# Substitutions in a two-helix binding face against a Knr4/Smi1-like domain

The surface covered here is a greasy, ring-rich patch with acidic residues around its edge. It belongs to the Knr4/Smi1-like domain-containing protein from Chryseobacterium, and the binder is a 74-residue miniprotein. All structures and all judgements of binding below are computed; nothing has been measured in a laboratory.

Target sequence: MDITILKSYNANKNSLERHRLRNPEGMSLTEIQELEMALNGGNLFPKAFREYLYIGGKYNALGFNTGLGDFKGMDTYYKKKVKARGLRIDRPYLIIDSFEGYICMFIYLDEGDNPTVWFCSIDEDYDSEDGKSIWKVPEPNFSALVDDLVNKALKGLTPW

Starting binder sequence: MDKEDEKDVYETLKGKPPELLERFFEALEESQKAQNEGKGLDVRKYVKDDEDVEKLARVLARSRLRRFYRNRRQ

Computed backbone of the complex, before any changes:
């Protein structure tokens, strides 16, 4: 796979074990395509997220955590909880990180190659400071979030 | 562990046995270490009761969200 968006992650992938448990371990293209079949109806994920999976989809060394050991389980869990809370997310979306089963990060699948990252809480107690159940991650897009996490990993800082 | 984590544990565990406080504090410390190592935390190592598992998971989620914003304000 040609890495064009997550350049910092790719360039530094063999240096992250300096301060993390080990260097990233990626998924094969076949494994990525299997997830796309399962979670996006066979359509490609955003290019930046495909790159993320290729570099570190099995172990990312950045601090992302599925909580259930795989993306399929995490996606099923959170989408069920979102519906149970009565939230309407009426665009195609993918769950990409789990905060202990009560808050997730997600991306929309209709924003092109480098989507905005969002939080969603599944319980009112975890809503944002201004009372939103869905709100933006501070970084402008997925690659900016990954770039920051790579920088923190290289410096031995807490990912978040 | 920061002061907001401590406050959250005390508020969450009102009316619970005090030995549960120590388990929650242990879990909070290990959660940050596990995250720094790219691992998940086994909540059931720290608590057995389903109610306490839910309470601990909530505390950990709030702690992780607070760390997320703190580390972006530097």
């Amino acid at each position: 796979m040609d890495i064009t968006i997550l350049k910092s992650y790719n360039a530094n992938k063999n240096s992250l074990e300096r301060h993390r448990l080990r260097n990233p371990e990626g998924m094969s293209l076949t494994e990525i395509q299997e997830l796309e079949m399962a979670l996006n109806g066979g359509n490609l994920f955003p290019k930046a997220f495909r790159e993320y999976l290729y570099i570190g989809g099995k172990y990312n060394a950045l601090g992302f955590n599925t909580g259930l050991g795989d993306f399929k389980g995490m996606d099923t869990y959170y989408k069920k909880k979102v519906k149970a809370r009565g939230l309407r997310i009426d665009r195609p979306y993918l769950i990409i990180d789990s905060f202990e089963g009560y808050i997730c990060m997600f991306i929309y699948l209709d924003e092109g190659d480098n989507p905005t990252v969002w939080f969603c809480s599944i319980d009112e107690d975890y809503d944002s400071e201004d009372g939103k159940s869905i709100w933006k991650v501070p970084e402008p897009n997925f690659s900016a979030l990954v770039d920051d996490l790579v920088n923190k990993a290289l410096k031995g800082l807490t990912p978040w | 562990m920061d002061k907001e984590d401590e406050k959250d544990v005390y508020e969450t565990l009102k009316g619970k046995p005090p030995e549960l406080l120590e388990r929650f504090f242990e879990a909070l410390e290990e959660s940050q270490k596990a995250q720094n190592e790219g691992k998940g935390l086994d909540v059931r190592k720290y608590v057995k009761d389903d109610e306490d598992v839910e309470k601990l998971a909530r505390v950990l989620a709030r702690s992780r969200l607070r760390r997320f914003y703190r580390n972006r304000r530097q």

At the centre of the target's patch lie Phe99, Ile103, Met105, Phe119 and Trp135, with Trp160 close by on a loop. Tyr102 and Tyr126 add two more rings. Asp97, Glu100, Asp125, Glu139 and Asp148 supply negative charge. The binder meets this surface with its second and third helices: Leu65 and Phe68 of helix 3 cover the greasy centre, while arginines of the same helix reach the acids. Each step below tries substitutions on the current lead, which is replaced only when the prediction improves.

1. What happens when helix 3 of the binder takes alanine 61 to lysine and arginine 64 to leucine? The modelled interaction gets weaker, so the starting design remains the current lead. There, Ala61 rests against the target's Phe99, Glu100, Tyr102 and Tyr126, and Arg64 forms a salt bridge with Asp97 while touching Phe99 and Trp160. The model gives no reliable placement for the variant. Leucine cannot replace arginine's charge beside Asp97, which may be part of the cause.

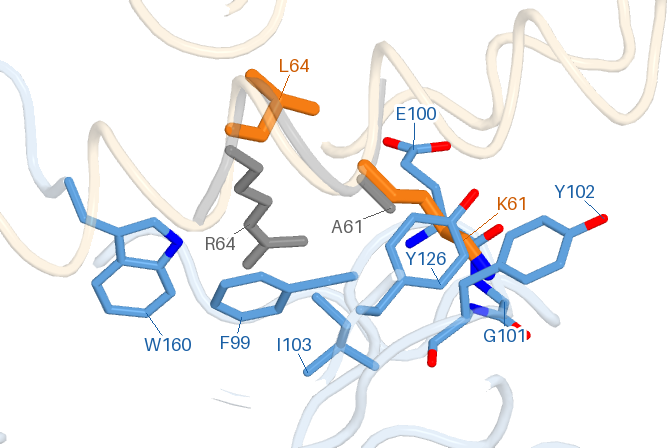
Alanine 61 to lysine and arginine 64 to leucine, laid onto the earlier design's pose, near the target's Phe99, Tyr102 and Trp160; the old side chains are gray, the new ones orange and the target's residues blue. Dashes in these pictures mark polar contacts in a single prediction; the text follows the consensus of the predictions, so the two can differ.

2. What do arginine 58 to lysine and asparagine 71 to glutamine do, both in helix 3? The modelled interaction gets stronger, and this pair becomes the current lead. Lys58 keeps its contact with the target's Tyr102 and Tyr126 but loses the salt bridges Arg58 made with Asp123 and Asp125. Gln71 still touches Trp160 and now hydrogen-bonds to Thr158 and to the backbone of Trp160, where Asn71 made no hydrogen bond. The longer side chain probably helps it reach them, though the two substitutions are not separated.

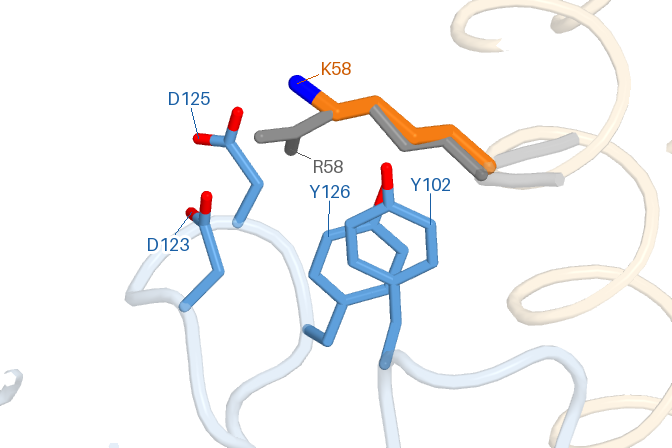
Arginine 58 to lysine, beside the target's Tyr102, Asp123, Asp125 and Tyr126.

3. How does the new lead respond to lysine 58 to isoleucine together with arginine 64 to leucine? The modelled interaction gets much weaker, and the lead is kept. Before the change, Lys58 lies against Tyr102 and Tyr126 of the target, while Arg64 pairs with Asp97 and hydrogen-bonds to the backbone of Gly63. No trustworthy arrangement emerges afterwards. Both substitutions remove a positive charge from a binder face that meets several acids, a plausible source of the loss.

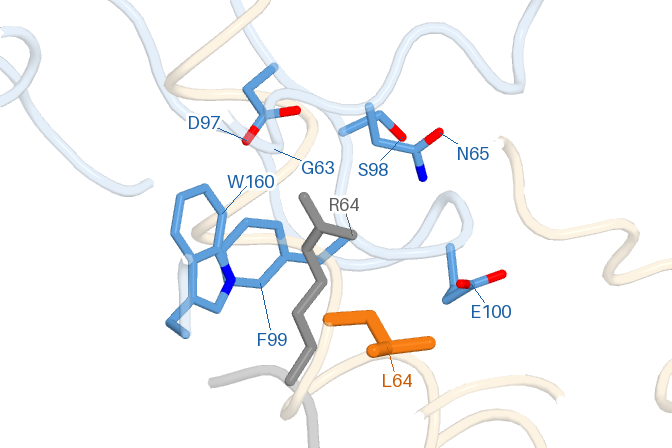
Arginine 64 to leucine, laid onto the earlier design's pose, near the target's Asp97, Phe99 and Trp160.

4. Can helix 2 take asparagine 36 to glutamine while helix 3 takes lysine 58 to methionine? The modelled interaction gets weaker, so neither substitution is carried forward. In the lead, Asn36 touches the target's Thr158 and Lys58 touches Tyr102 and Tyr126. The variant's contacts cannot be read with confidence. Methionine is long and greasy but uncharged, so it may suit the neighbourhood of Asp123 and Asp125 less well than lysine.

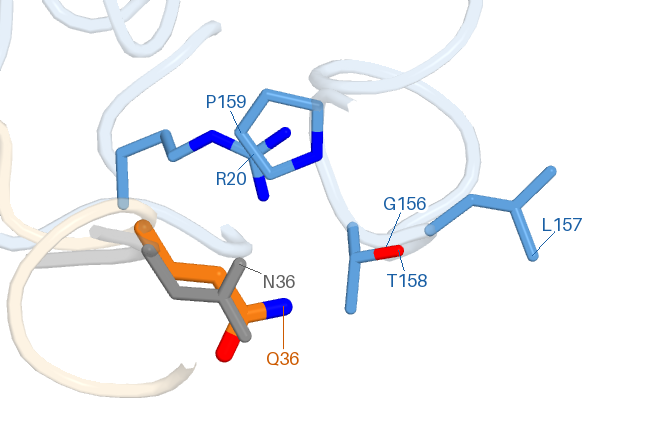
Asparagine 36 to glutamine, near the target's Arg20, Thr158 and Pro159.

5. What follows from three substitutions in helix 2: serine 31 to tyrosine, glutamine 35 to tyrosine and asparagine 36 to alanine? The modelled interaction gets stronger, and all three join the current lead. Ser31 had no lasting partner on the target; Tyr31 touches Glu100 and hydrogen-bonds to it. Tyr35 gives up Gln35's contacts with Gly63 and Pro159, keeps Trp160, and gains hydrogen bonds to Asn65 and Glu100. Ala36 still touches Thr158, and its backbone now hydrogen-bonds to Arg20. Tyrosine's mix of ring and hydroxyl likely suits this mixed surface, but the share owed to each substitution is unknown.

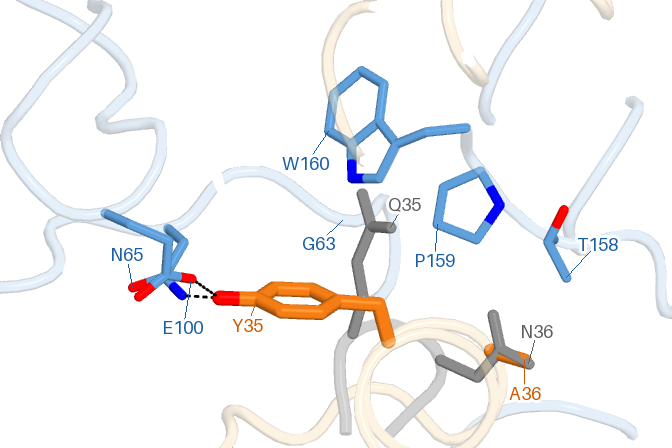
Glutamine 35 to tyrosine and asparagine 36 to alanine, near the target's Asn65, Glu100, Thr158 and Trp160.

6. What if glutamate 54 to arginine and phenylalanine 68 to leucine are made in helix 3? The modelled interaction gets much weaker, and the lead stands. It has Glu54 hydrogen-bonded to the target's Tyr102, and Phe68 set among Met105, Phe119, Val137, Pro138, Leu145 and Trp160. The variant has no dependable placement, so its contacts remain unknown. Leucine is smaller than phenylalanine and has no ring, and may fill that greasy site less completely.

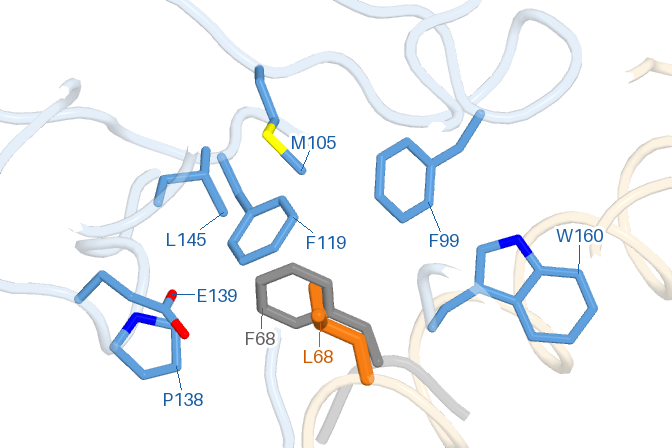
Phenylalanine 68 to leucine, near the target's Met105, Phe119, Leu145 and Trp160.

7. Does the middle of helix 3 accept alanine 61 to methionine and leucine 65 to isoleucine? The modelled interaction gets much weaker, and both are dropped. In the lead, Ala61 sits on the target's Phe99, and Leu65 reaches Phe99, Ile103, Phe119 and Trp135. The model is unsure where the variant sits. Leucine and isoleucine are equally greasy, so polarity is not the issue there; methionine's extra bulk at position 61 may be harder to fit.

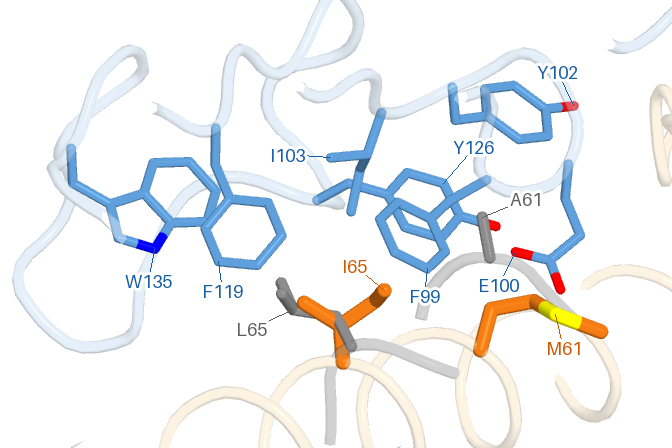
Leucine 65 to isoleucine and alanine 61 to methionine, near the target's Phe99, Ile103, Phe119 and Trp135.

8. What happens with tyrosine 31 to isoleucine in helix 2 and phenylalanine 68 to leucine in helix 3? The modelled interaction gets much weaker, leaving the lead unchanged. This time the contacts can be read. Ile31 has only a marginal touch on the target's Glu100 and no hydrogen bond, while Leu68 keeps Phe119 and Trp160 but loses Met105, Val137, Pro138 and Leu145. Tyr35 also loses Asn65. The smaller, ringless side chain at 68 probably covers less of the greasy patch, although position 31 changes too.

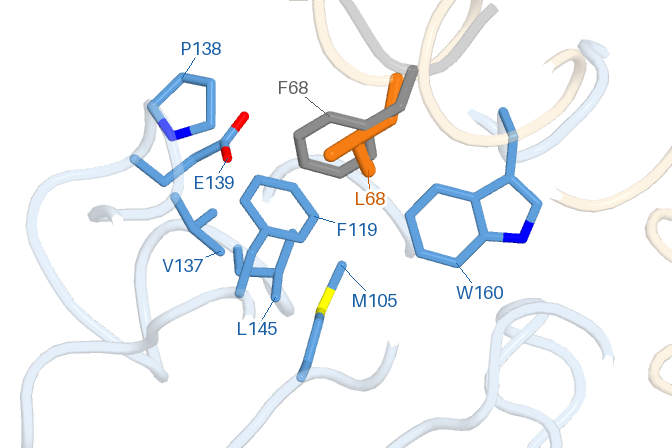
Phenylalanine 68 to leucine, near the target's Met105, Phe119, Val137 and Trp160.

9. How do tyrosine 31 to lysine and glutamate 37 to glutamine fare in helix 2? The modelled interaction gets much weaker, and the lead keeps its tyrosine and glutamate. Lys31 forms a salt bridge with the target's Glu100, yet Tyr31's packing and hydrogen bond there are gone. The backbone bond between residue 37 and Leu21 survives. Elsewhere, Tyr35 loses Asn65 and Glu54 loses Tyr102. Opposite charge alone apparently does not make up for the lost ring and the other missing contacts.

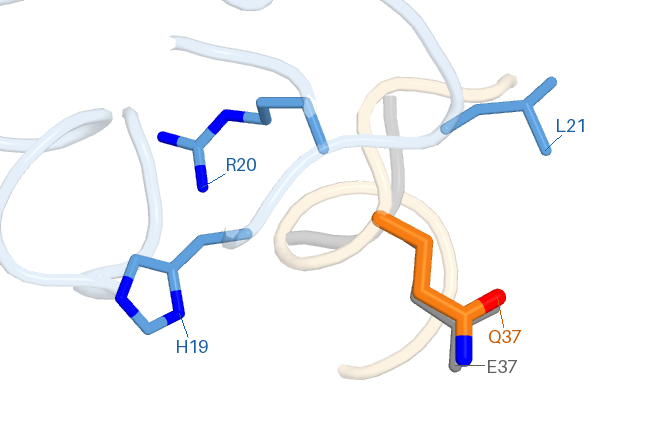
Glutamate 37 to glutamine, near the target's His19, Arg20 and Leu21.

10. What do arginine 62 to phenylalanine and arginine 72 to lysine bring to helix 3? The modelled interaction gets weaker, and the arginines stay. Phe62 still lies on the target's Tyr126 but loses Arg62's hydrogen bond to the backbone of Asp125. Lys72 keeps the salt bridges with Glu139 and Asp148, loses contact with Pro138, and remains near the positive Lys152, as arginine was. Phenylalanine's lack of a polar group at position 62 may explain part of the drop.

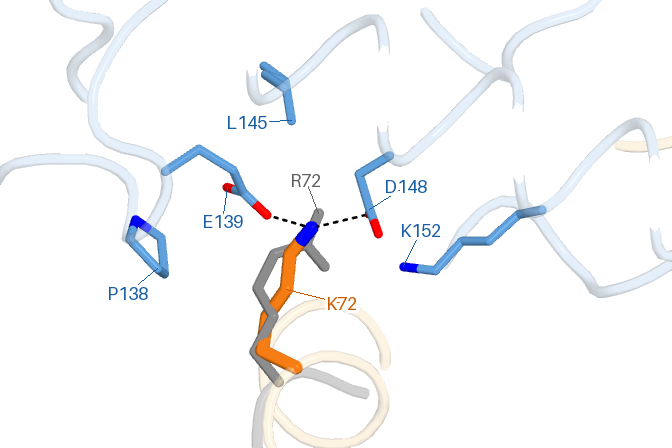
Arginine 72 to lysine, near the target's Pro138, Glu139, Asp148 and Lys152.

11. Could helix 3 carry arginine 64 to tryptophan, with arginine 73 to lysine near the end of the chain? The modelled interaction gets much weaker, and the lead is retained. Its Arg64 pairs with the target's Asp97, hydrogen-bonds to the backbones of Gly63 and Ser98, and touches Phe99 and Trp160; Arg73 has no consistent partner. The variant's position is too uncertain to interpret. Tryptophan offers a large ring for the aromatic neighbours but no charge for Asp97, a likely drawback.

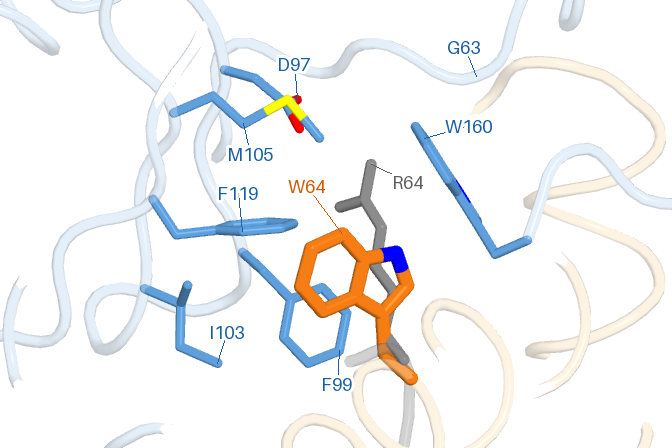
Arginine 64 to tryptophan, near the target's Asp97, Phe99, Phe119 and Trp160.

12. What results from tyrosine 35 to valine in helix 2, with alanine 57 to histidine and arginine 64 to isoleucine in helix 3? The modelled interaction gets weaker, so none of the three is kept. Val35 holds only the target's Trp160, losing Asn65 and Glu100. His57 gains a hydrogen bond to Glu100, and Ile64 still touches Phe99 and Trp160 but has neither the salt bridge nor the backbone bonds. Glu37 gains contacts with Arg20 and Leu21, while Ala61 and Leu65 both lose Phe99. The lost polar links at 35 and 64 probably outweigh the gains.

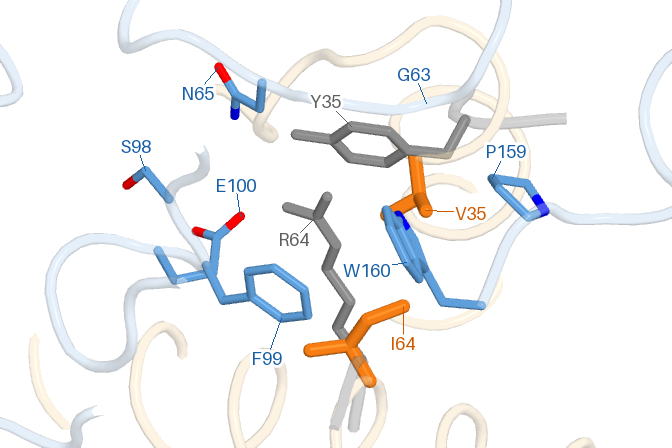
Arginine 64 to isoleucine and tyrosine 35 to valine, near the target's Asn65, Phe99, Glu100 and Trp160.

13. What is the effect of tyrosine 31 to glutamate in helix 2, plus valine 59 to isoleucine and alanine 61 to leucine in helix 3? The modelled interaction gets much weaker, and the lead remains. Tyr31 normally meets the target's Glu100 and Ala61 meets Phe99, whereas Val59 has no stable target neighbour. The new contacts cannot be assigned reliably. Glutamate at 31 would bring a second negative charge towards Glu100, which may be unfavourable.

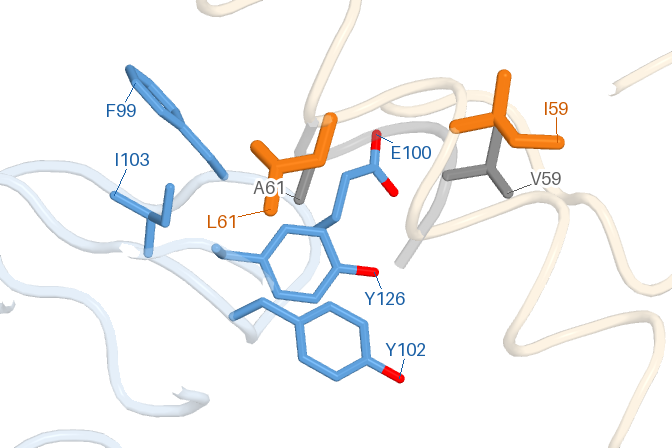
Alanine 61 to leucine and valine 59 to isoleucine, near the target's Phe99, Glu100, Tyr102 and Tyr126.

14. Do two neighbouring tyrosines help helix 3, through lysine 58 to tyrosine and valine 59 to tyrosine? The modelled interaction gets much weaker, and the lead keeps Lys58 and Val59. Tyr58 still lies against the target's Tyr102 and Tyr126, but the salt bridge from Lys58 to Asp123 is lost. Tyr59 finds no more of the target than Val59 did. Glu54 also loses Tyr102, and Gln71 loses Lys152. Losing the positive charge near Asp123 may matter, but these contacts hardly account for so large a drop.

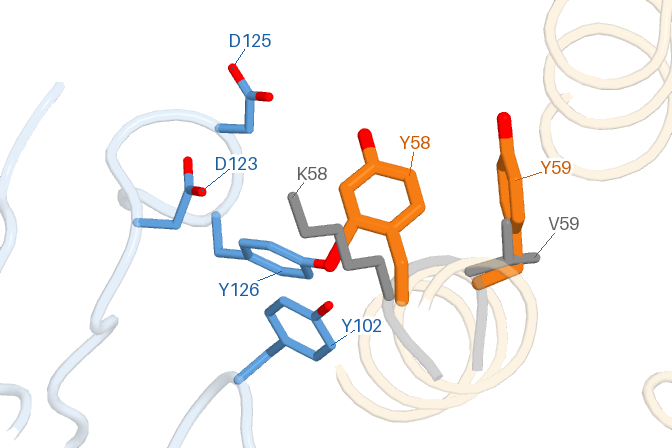
Lysine 58 to tyrosine and valine 59 to tyrosine, near the target's Tyr102, Asp123, Asp125 and Tyr126.

15. What if alanine 36 to serine in helix 2 is joined by arginine 62 to glutamate and arginine 64 to leucine in helix 3? The modelled interaction gets much weaker, and all three are set aside. In the lead, Arg62 hydrogen-bonds to the backbone of the target's Asp125, Arg64 pairs with Asp97, and the backbone of Ala36 bonds to Arg20. The variant cannot be placed with confidence. Two arginines are lost from a face opposite acidic residues, and one becomes an acid, so charge is a reasonable suspect.

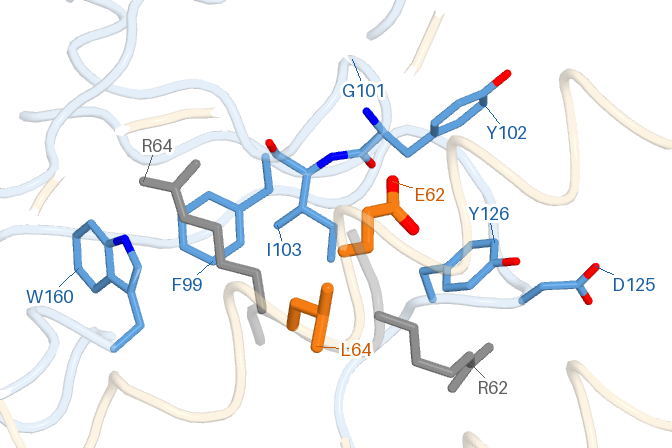
Arginine 64 to leucine and arginine 62 to glutamate, laid onto the earlier design's pose, near the target's Phe99, Asp125, Tyr126 and Trp160.

16. How does the lead take alanine 36 to valine in helix 2 and leucine 65 to serine in helix 3? The modelled interaction gets much weaker, and the lead is unaltered. Val36 still touches the target's Thr158 but loses the backbone hydrogen bond to Arg20. Ser65 keeps only Phe99, giving up Ile103, Phe119 and Trp135. Tyr69 gains packing on Trp135, while Glu54 loses Tyr102. Serine is small and polar, so it probably leaves the greasy centre poorly covered.

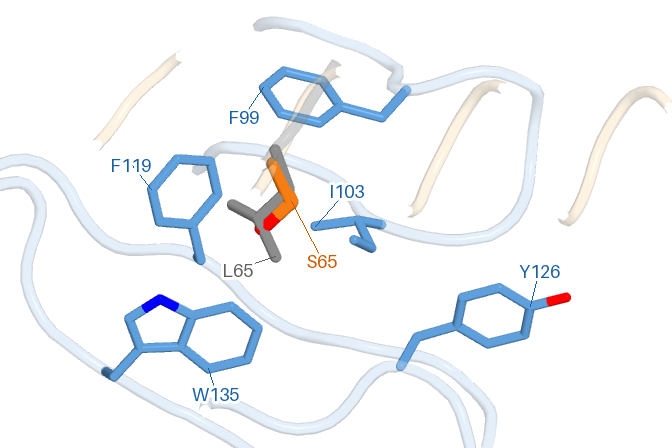
Leucine 65 to serine, near the target's Phe99, Ile103, Phe119 and Trp135.

17. What do tyrosine 35 to aspartate in helix 2, and glutamate 54 to glutamine and tyrosine 69 to glutamate in helix 3, do together? The modelled interaction gets much weaker, and the lead survives intact. There, Tyr35 meets the target's Asn65, Glu100 and Trp160, Glu54 bonds to Tyr102, and Tyr69 covers Phe119 and Pro138 while hydrogen-bonding to Trp135. No settled arrangement replaces these. Two of the changes swap an aromatic ring for a negative charge, a poor match for aromatic neighbours.

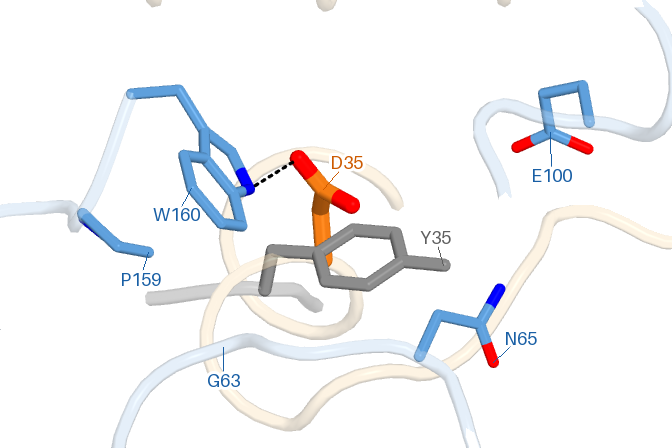
Tyrosine 35 to aspartate, near the target's Asn65, Glu100, Pro159 and Trp160.

18. Can adjacent positions in helix 3 change through arginine 64 to tyrosine and leucine 65 to lysine? The modelled interaction gets much weaker, and the lead holds. Arg64 ordinarily serves the target's Asp97, Phe99 and Trp160, while Leu65 covers Phe99, Ile103, Phe119 and Trp135. The variant's own contacts are unclear. The pair moves positive charge from beside an acid to a greasy site, which probably suits neither position.

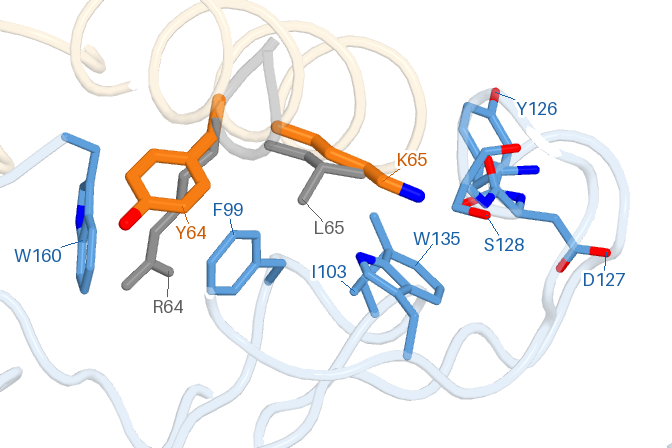
Leucine 65 to lysine and arginine 64 to tyrosine, laid onto the earlier design's pose, near the target's Phe99, Ile103, Trp135 and Trp160.

19. What comes of alanine 57 to lysine and tyrosine 69 to methionine in helix 3? The modelled interaction gets stronger, and both substitutions enter the lead. Lys57 keeps the target's Tyr102 and adds contact with Glu100. Met69 still covers Phe119 and Pro138 but no longer hydrogen-bonds to Trp135. Gln32 gains a bond to the backbone of Trp160, whereas Phe68 loses Pro138 and Gln71 loses Lys152 and the backbone of Thr158. Lysine's positive charge near Glu100 may help, but the credit cannot be divided.

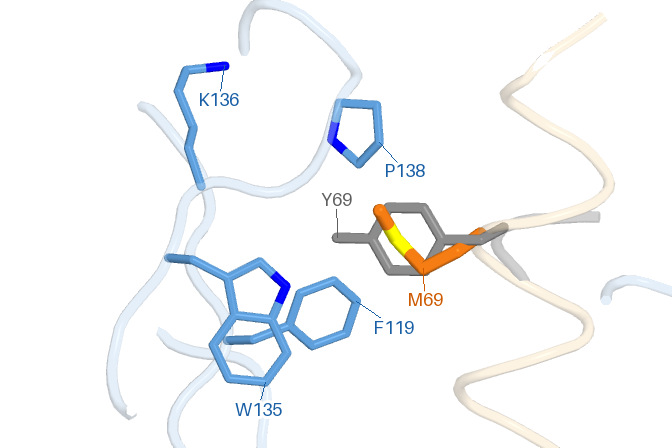
Tyrosine 69 to methionine, near the target's Phe119, Trp135 and Pro138.

This last lead is the overall best, and its modelled interaction is much stronger than that of the starting design. It combines the substitutions from steps 2, 5 and 19.

Final binder sequence: MDKEDEKDVYETLKGKPPELLERFFEALEEYQKAYAEGKGLDVRKYVKDDEDVEKLKKVLARSRLRRFMRQRRQ

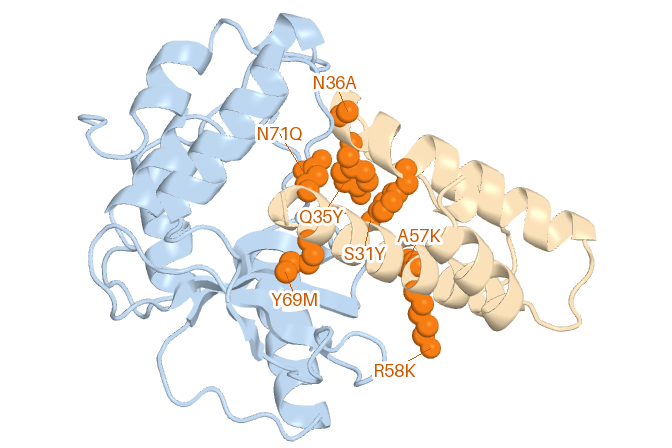
The whole final complex, with the target pale blue, the binder pale orange, and the side chains that differ from the start shown as orange spheres.

What does this target want from a binder? The predictions favor a greasy core in helix 3. Leu65 and Phe68 cover the target's Phe99, Ile103, Met105, Phe119, Trp135 and Trp160; every replacement tried at either position accompanies a large loss. Position 69 has more freedom: methionine appears in a stronger design, glutamate in a much weaker one. Position 61 seems to favor small alanine, since lysine, methionine and leucine all accompany losses.

Around that core, the predictions favor positive charge facing the acids. Arg64, beside Asp97, is the clearest case: leucine, isoleucine, tyrosine and tryptophan all appear in weaker designs. Arg62 and Arg72 are also best left alone, and lysine suits positions 57 and 58. In helix 2, tyrosines at 31 and 35 fit the area around Glu100, Asn65 and Trp160, with alanine at 36 beside them. In helix 3, Gln71 adds polar links to the end of the target chain, and Glu54 is worth keeping for Tyr102.

The things to avoid are acids near Glu100, polar or charged side chains in the greasy core, and uncharged replacements for Arg64. Nearly all of this comes from substitutions made together, so each position's own share remains uncertain, and whether the final design truly binds is unknown.